Student: The target is a bacterial antibiotic biosynthesis monooxygenase: MTEPRLVIWVEFTLQPGTREQFLDSVKRNAASSVQGEPGCRRFDVMVPQDGEDTVNLYEIYDDEAAFQAHLQTPHFAKFKSTVTEMILDQKIARLNVWENV

The starting nanobody, numbered sequentially along its chain, is: QVQLQESGGGLVQAGGSLRLSCAVSGSGIIIRETDWYRQAPGKQRELVASLTDGGVTYYADSVKGRFTITRDNAKNTVYLQMNSLKPEDTAVYYCHAEISSVSDPPLERPYWGQGTQVTVSS

Predicted complex (target, then binder):
């Protein structure tokens, strides 16, 4: 039996006026994650249709070990260092993929 | 209210060691992640080490094998053990944490200490 893939859902609330800079940094992290991490299956960067200072992430990893490996990468560290002062708060949820259609 | 207070900085000769401490105060808190950053004069702040509440660590390449981040959960205190110090380690070191309230655990907010100076003489 195959273990379900792990979804990481993130909601960032950002300092006013920083979303464009945040998006520039997170898109590089997303690209490096998908291209360079065997366990990162998907990394979507999204903006809510009616929010000014929010960004949402939809990330799919093979499992928790793959997510922990992501947290240890140089590209994640660079992203984190660049954006830390832009973040007012964040919410993080973990979900298991129930059904791949 | 949440406060982070660093201590343990100072002047040390190259090759020496220091241990930085970051005491986290506040009631009803959950410490999700703790980090050490440093900033040398004229340079941008850089991430040095991270420790998640799941025990996962990160170290910048420049400090791997020399620095160790640990946490004492009973004291809500994070440590950075710095061995084999070099002049290029000279910086102000900042503690940073992502902290939730027990009343809304998924909501994490960042907190910073005021920094502690580390000076490594040659």
């Amino acid at each position: 039996m195959t273990e379900p893939r792990l979804v990481i859902w993130v909601e960032f609330t950002l300092q006013p006026g920083t979303r464009e800079q945040f998006l520039d940094s997170v898109k590089r992290n997303a690209a490096s994650s998908v291209q360079g991490e065997p366990g990162c299956r998907r990394f979507d960067v999204m903006v809510p249709q009616d929010g000014e200072d929010t960004v949402n992430l939809y990330e799919i990893y093979d499992d928790e070990a793959a997510f922990q490996a992501h947290l240890q990468t140089p590209h994640f560290a660079k992203f984190k260092s660049t954006v830390t002062e832009m973040i007012l708060d964040q919410k993080i949820a973990r979900l298991n993929v129930w059904e791949n259609v | 209210q949440v406060q982070l207070q660093e201590s343990g900085g100072g002047l040390v000769q190259a090759g020496g060691s220091l241990r930085l401490s970051c005491a986290v105060s506040g009631s009803g808190i959950i410490i999700r992640e703790t980090d050490w950053y440093r900033q040398a004069p004229g340079k941008q702040r850089e991430l040095v080490a991270s420790l998640t509440d799941g025990g996962v660590t990160y170290y910048a390449d420049s400090v791997k094998g020399r620095f160790t981040i640990t946490r004492d959960n009973a004291k809500n205190t994070v440590y950075l053990q710095m061995n084999s110090l070099k002049p290029e380690d000279t910086a102000v070191y900042y503690c940073h944490a992502e902290i939730s309230s027990v009343s809304d655990p998924p909501l994490e907010r960042p907190y910073w200490g005021q920094g502690t100076q580390v000076t490594v003489s040659s």

Tutor: The structures and binding effects here may be plausible, but all are computed, not measured.

Student: Does the binder replacement Glu108→Asn damage the interface?

Tutor: Yes, binding likely suffers. In the binder's CDR3 loop, Glu108 pairs backbone to backbone with Gln90 on a target strand and makes a further hydrogen bond to it. The shorter Asn may not reach as well, but the variant has no reliable pose to confirm that.

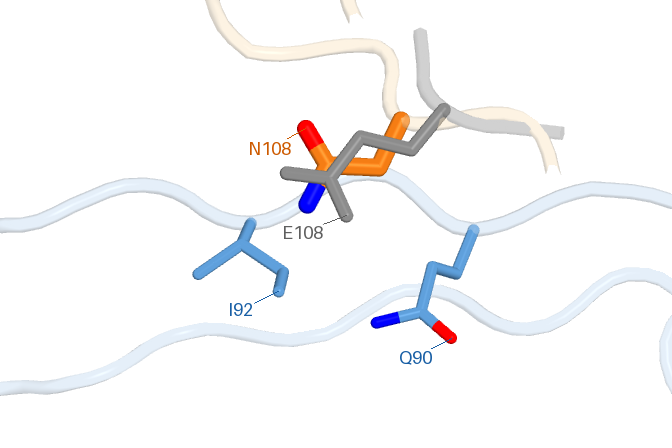
Glu108→Asn beside target Gln90 and Ile92, with the old side chain gray, the new one orange and target residues blue. Only one of the repeated predictions is pictured each time, with dashes for its possible hydrogen bonds; the text goes by what most predictions agree on, which may be fewer bonds.

Student: Following Gly54→Leu, how does the binder compare with the starting design?

Tutor: It is predicted to bind worse. Gly54, in CDR2, has no steady contact with the target, and the variant's placement is uncertain, so the contacts offer no explanation.

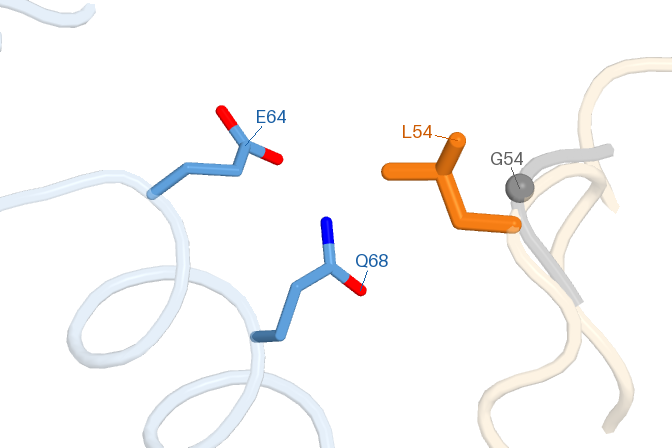
Gly54→Leu with target Glu64 and Gln68.

Student: Does Arg109→Asp strengthen the binder's hold?

Tutor: No, predicted binding gets much weaker. Arg109 in CDR3 rests against target Asp89 and forms a salt bridge with it. No dependable pose emerges, but exchanging a positive charge for a negative one probably turns attraction into repulsion.

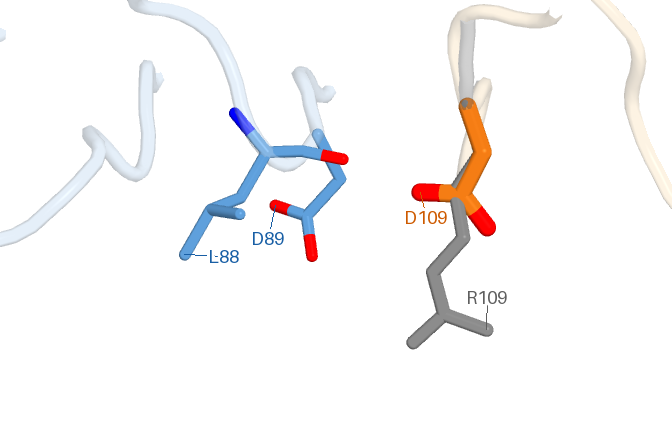
Arg109→Asp near target Leu88 and Asp89, overlaid on the earlier design's pose.

Student: Would switching to Tyr58→Ile + Pro106→Tyr + Pro110→Ala improve our hit?

Tutor: No, it is a predicted setback. Tyr58 in CDR2 lies against target Gln72 and Ala77. In CDR3, Pro106 only grazes the target strand, while Pro110 sits on target Leu88. Smaller side chains at 58 and 110 could cost packing, but the pose is unresolved and no single replacement can be blamed.

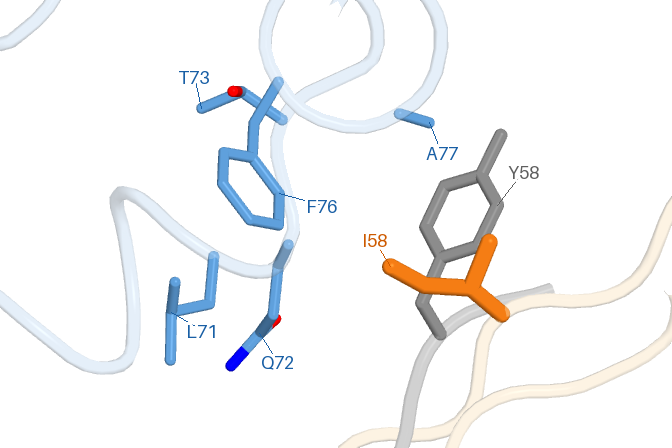
Tyr58→Ile with target Leu71, Gln72, Phe76 and Ala77.

Student: Does Glu33→Arg harm the interface?

Tutor: Yes, binding is expected to suffer. Glu33 in CDR1 forms a salt bridge with Lys80 on a target helix. Arg would bring another positive charge toward that lysine, a plausible cause, though the variant cannot be placed with confidence.

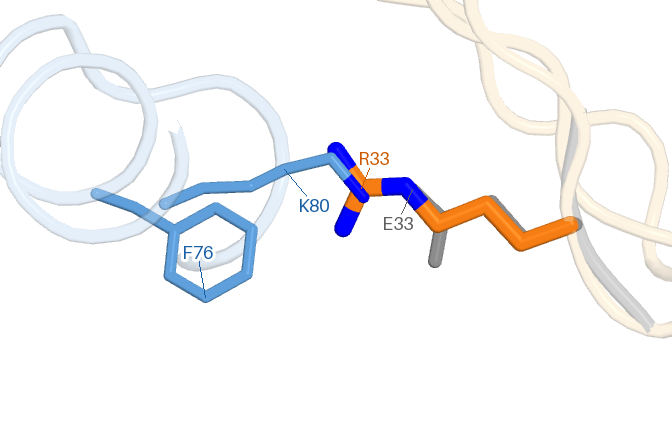
Glu33→Arg near target Phe76 and Lys80, overlaid on the earlier design's pose.

Student: How does the binder compare after Pro106→Leu + Leu107→Arg + Glu108→Tyr?

Tutor: It is predicted to bind far better, making this the best design so far. Leu106 has the backbone NH that proline lacks, and it gains a backbone hydrogen bond with target Ile92. Arg107 keeps leucine's packing on target Asp89 and Lys91 and adds a salt bridge to Asp89, despite the like charge of Lys91 nearby. Tyr108 retains the backbone bond to target Gln90 and packs against Gln90 and Ile92. CDR3 seems to fit the strand more fully, though the credit belongs to the set.

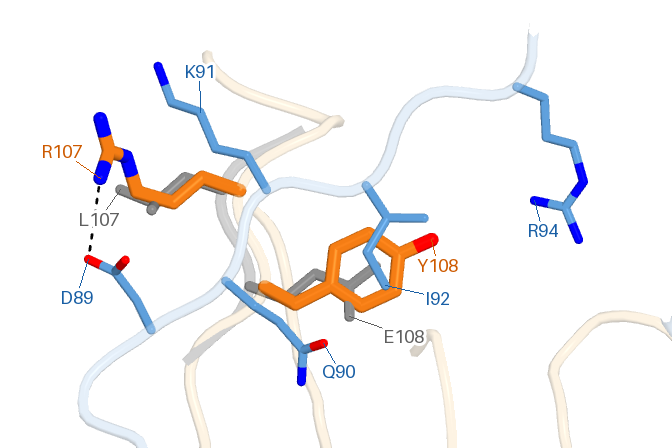
Leu107→Arg and Glu108→Tyr with target Asp89, Gln90, Lys91 and Ile92.

Student: Building on that, does Tyr108→Phe tighten the hold?

Tutor: No, modelled binding gets weaker. Phe lacks only the hydroxyl and keeps both the backbone bond to target Gln90 and the packing on Gln90 and Ile92. The contacts don't account for the drop.

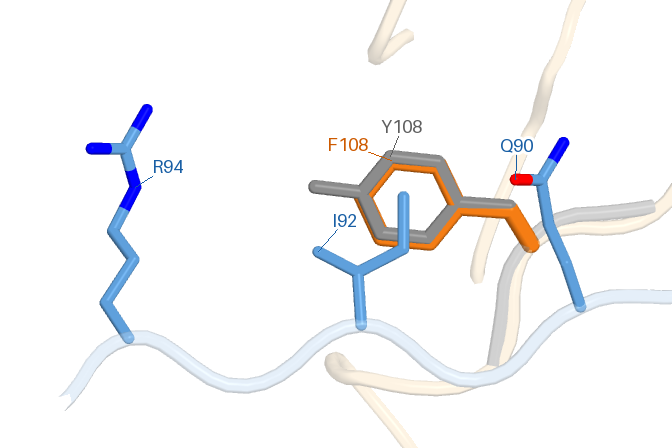
Tyr108→Phe with target Gln90, Ile92 and Arg94.

Student: Would swapping the best design so far for Tyr58→Trp + Arg107→Pro + Tyr108→Leu be an improvement?

Tutor: No, the prediction is a large setback, with no trustworthy pose. Pro107 cannot make arginine's salt bridge to target Asp89 and may distort the loop's pairing with the strand. Trp58 also brings more bulk where tyrosine meets target Ala77, and Leu108 removes the ring lying on target Ile92. Any of these could contribute.

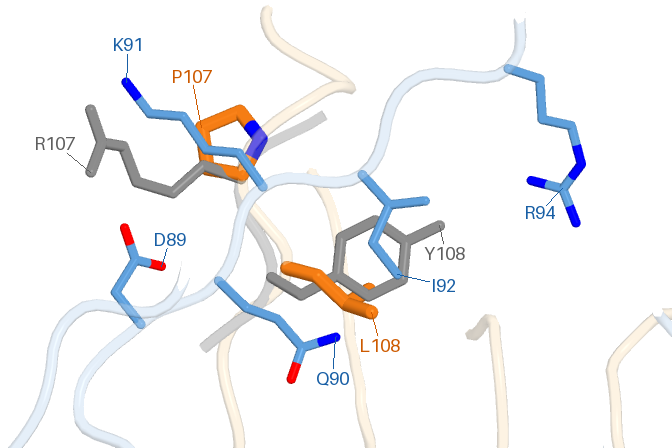
Tyr108→Leu and Arg107→Pro with target Asp89, Gln90, Lys91 and Ile92.

Student: Is the interface damaged by Tyr108→Asn + Arg109→His + Pro110→Tyr?

Tutor: Yes, binding likely suffers badly. Asn108 offers little nonpolar surface to target Ile92, the mostly neutral His109 is a poor substitute in the salt bridge with target Asp89, and Tyr110 puts a large ring where proline meets target Leu88. With the pose uncertain, these remain possible causes only.

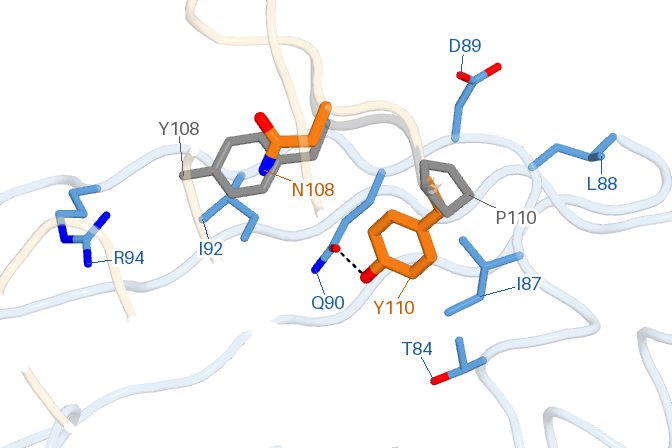
Tyr108→Asn and Pro110→Tyr with target Leu88, Asp89, Gln90 and Ile92.

Student: Following Ser50→Tyr, how does the binder compare with the best design so far?

Tutor: It is predicted to bind better, and Tyr50 is carried forward. Ser50 in CDR2 hydrogen-bonds to target Lys80. Tyrosine instead reaches the backbone of target Leu71 with a hydrogen bond and packs against target Phe76, Ala77 and Lys80. Nearby, binder Asp35 gains packing on Lys80, binder Val56 meets Leu71, and binder Leu47 trades Lys80 for target Ser81. The ring probably fills space along the helices that serine leaves empty.

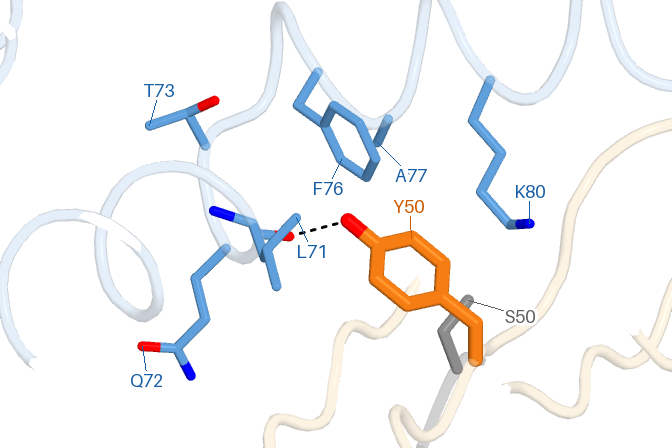
Ser50→Tyr with target Leu71, Phe76, Ala77 and Lys80.

Student: Does Tyr50→Glu + Tyr58→Ser + Arg107→Leu strengthen the grip?

Tutor: No, computed binding becomes far weaker, and no clear pose appears. The variant removes the ring on target Phe76, the ring at 58 on target Ala77, and the charge at 107 that pairs with target Asp89. Weakening the helix and strand contacts together may be too much, but their shares can't be separated.

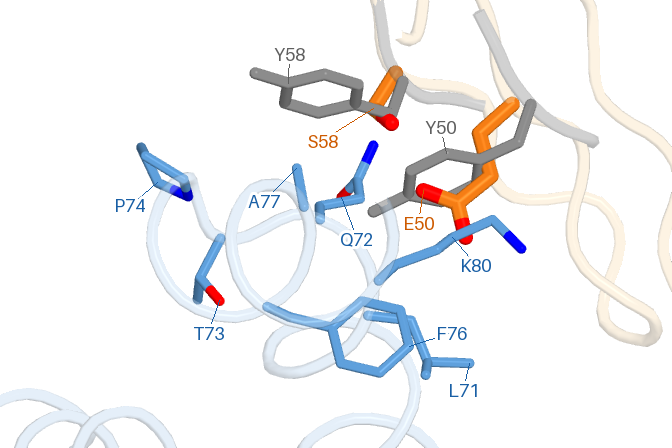
Tyr50→Glu and Tyr58→Ser near target Leu71, Phe76, Ala77 and Lys80, overlaid on the earlier design's pose.

Student: Would moving to Val56→Thr improve our hit?

Tutor: No, it is predicted to be a lateral change, so Val56 stays. In CDR2, valine packs against target Gln68, Leu71 and Gln72. The similarly shaped threonine keeps only the Gln72 packing but hydrogen-bonds to Gln68, as binder Thr52 now does too. The polar gains appear to offset the lost packing.

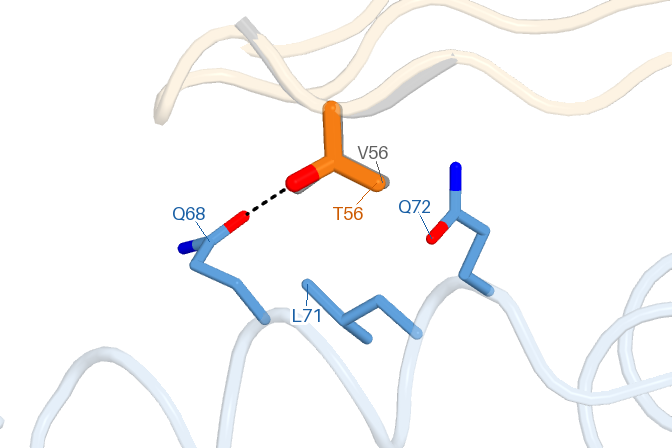
Val56→Thr with target Gln68, Leu71 and Gln72.

Student: In the best design so far, does Gly54→Leu hurt the interface?

Tutor: No, binding likely holds, though without a gain, so Gly54 remains. Glycine just brushes target Gln68, whereas leucine reaches target Phe67. The same replacement is unfavorable in the starting design, so its effect seems to depend on the rest of the binder.

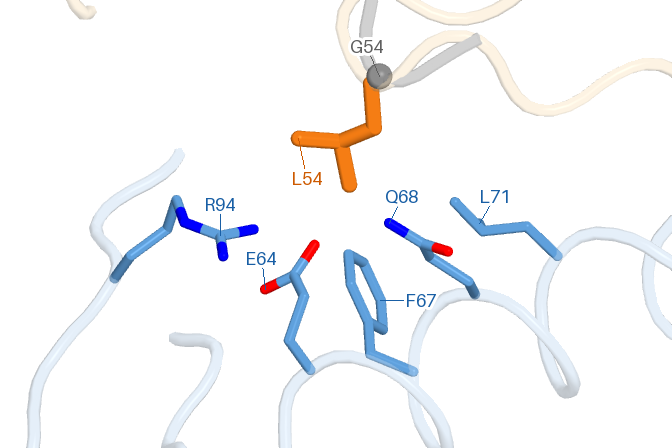
Gly54→Leu with target Glu64, Phe67, Gln68 and Leu71.

Student: Where does Tyr50→Val + Thr57→Ser + Leu106→Asn leave the binder?

Tutor: It is expected to bind far worse. Val50 makes none of tyrosine's steady contacts, and Ser57 loses threonine's backbone hydrogen bond with target Gln72. Binder Asp35 and Val56 also lose their packing on target Lys80 and Leu71, respectively. Asn106 keeps the backbone bond to target Ile92, and binder Glu98 gains a salt bridge to Lys80. The losses cluster around CDR2, which suggests the trouble lies there.

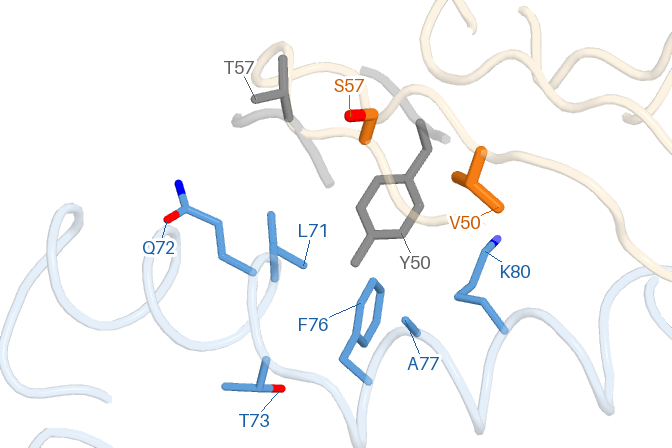
Tyr50→Val and Thr57→Ser with target Leu71, Gln72, Phe76 and Lys80.

Student: Does Glu33→Leu + Leu106→Met + Tyr108→Phe make the binder hold more firmly?

Tutor: No, predicted binding stays roughly where it is, and none of these is kept. Leu33 packs on target Lys80 in place of a salt bridge, while binder Glu98 forms one with that lysine, perhaps compensating. Met106 keeps the backbone bond to target Ile92 and adds packing on target Ala93. Phe108 makes the same contacts as tyrosine.

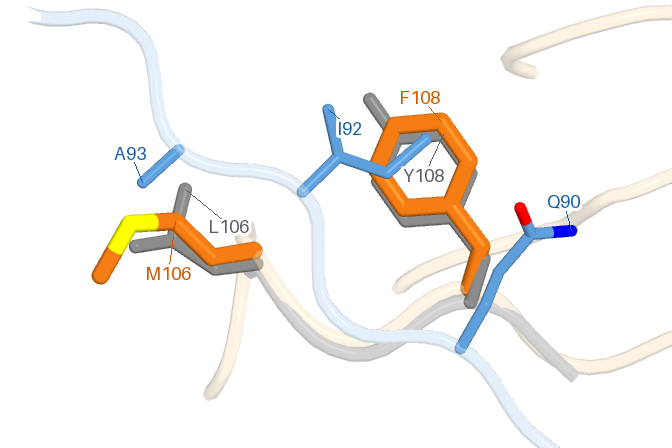
Tyr108→Phe and Leu106→Met with target Gln90, Ile92 and Ala93.

Student: Would trading the best design so far for Glu33→Val + Thr52→Phe + Gly54→Leu be a step up?

Tutor: Yes, it is a predicted improvement, and all three carry forward. In CDR2, Phe52 keeps threonine's contact with target Leu71 and adds target Phe76, while Leu54 only skims target Glu64, Gln68 and Arg94. Val33 hardly reaches target Lys80, but binder Glu98 again supplies a salt bridge. Binder Asp35 loses its packing on Lys80, and binder Thr57 its backbone bond with target Gln72. The added aromatic packing is a plausible source of the gain, though no variant isolates it.

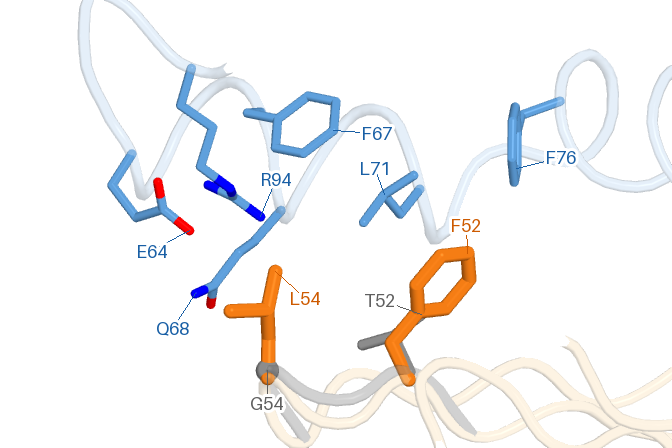
Thr52→Phe and Gly54→Leu with target Glu64, Gln68, Leu71, Phe76 and Arg94.

Student: Does Tyr108→Val damage that design's interface?

Tutor: No, binding likely holds, but with no advantage Tyr108 stays. Valine keeps the backbone bond and packing with target Gln90 while losing contact with target Ile92. In this design, at least, the ring seems dispensable.

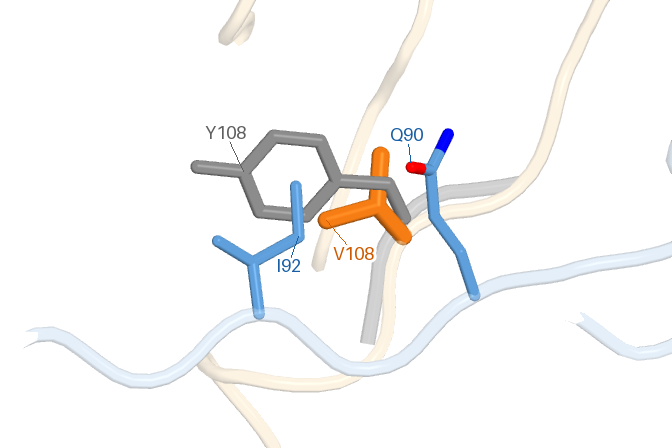
Tyr108→Val with target Gln90 and Ile92.

Student: Which design is best overall?

Tutor: The one carrying Glu33→Val + Ser50→Tyr + Thr52→Phe + Gly54→Leu + Pro106→Leu + Leu107→Arg + Glu108→Tyr. It has a confident modelled interface and is predicted to bind far better than the start.

Its sequence is: QVQLQESGGGLVQAGGSLRLSCAVSGSGIIIRVTDWYRQAPGKQRELVAYLFDLGVTYYADSVKGRFTITRDNAKNTVYLQMNSLKPEDTAVYYCHAEISSVSDPLRYRPYWGQGTQVTVSS

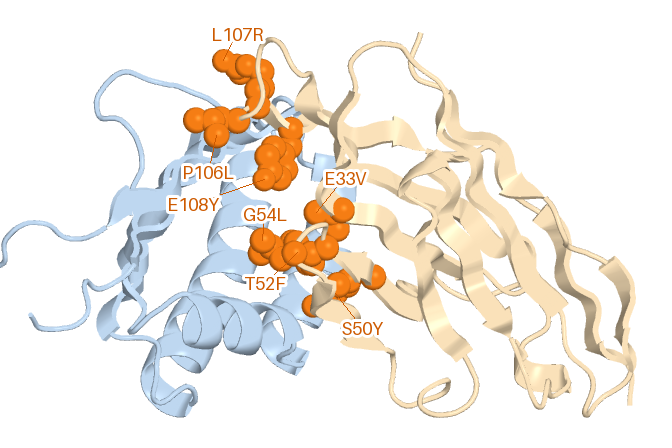
The whole final complex, with the target pale blue, the binder pale orange and side chains that differ from the start as orange spheres.

Student: What does this target want from a binder?

Tutor: Along the helices, the predictions favor aromatic packing around target Leu71, Phe76 and Ala77, supplied by binder Tyr50, Phe52 and Tyr58. Tyr50 has the clearest individual support, while position 56 accepts Val or Thr. Target Lys80 suits acidic partners, here binder Asp35 and Glu98. The binder's framework contributes too, with Tyr37 and Trp112 on target Thr84 and Arg45 paired with target Glu85.

Along the strand, they favor backbone hydrogen bonds from binder positions 106 and 108 to target Ile92 and Gln90, arginine near target Asp89, and the compact Pro110 on target Leu88. Position 108 does well with Tyr or Val, but poorly with Asn and inconsistently with Phe.

They argue against a positive charge at binder position 33 or a negative one at 109. Less directly, since the evidence comes from combined replacements, they also discourage proline at 106 or 107 and giving up the rings at 50 and 58.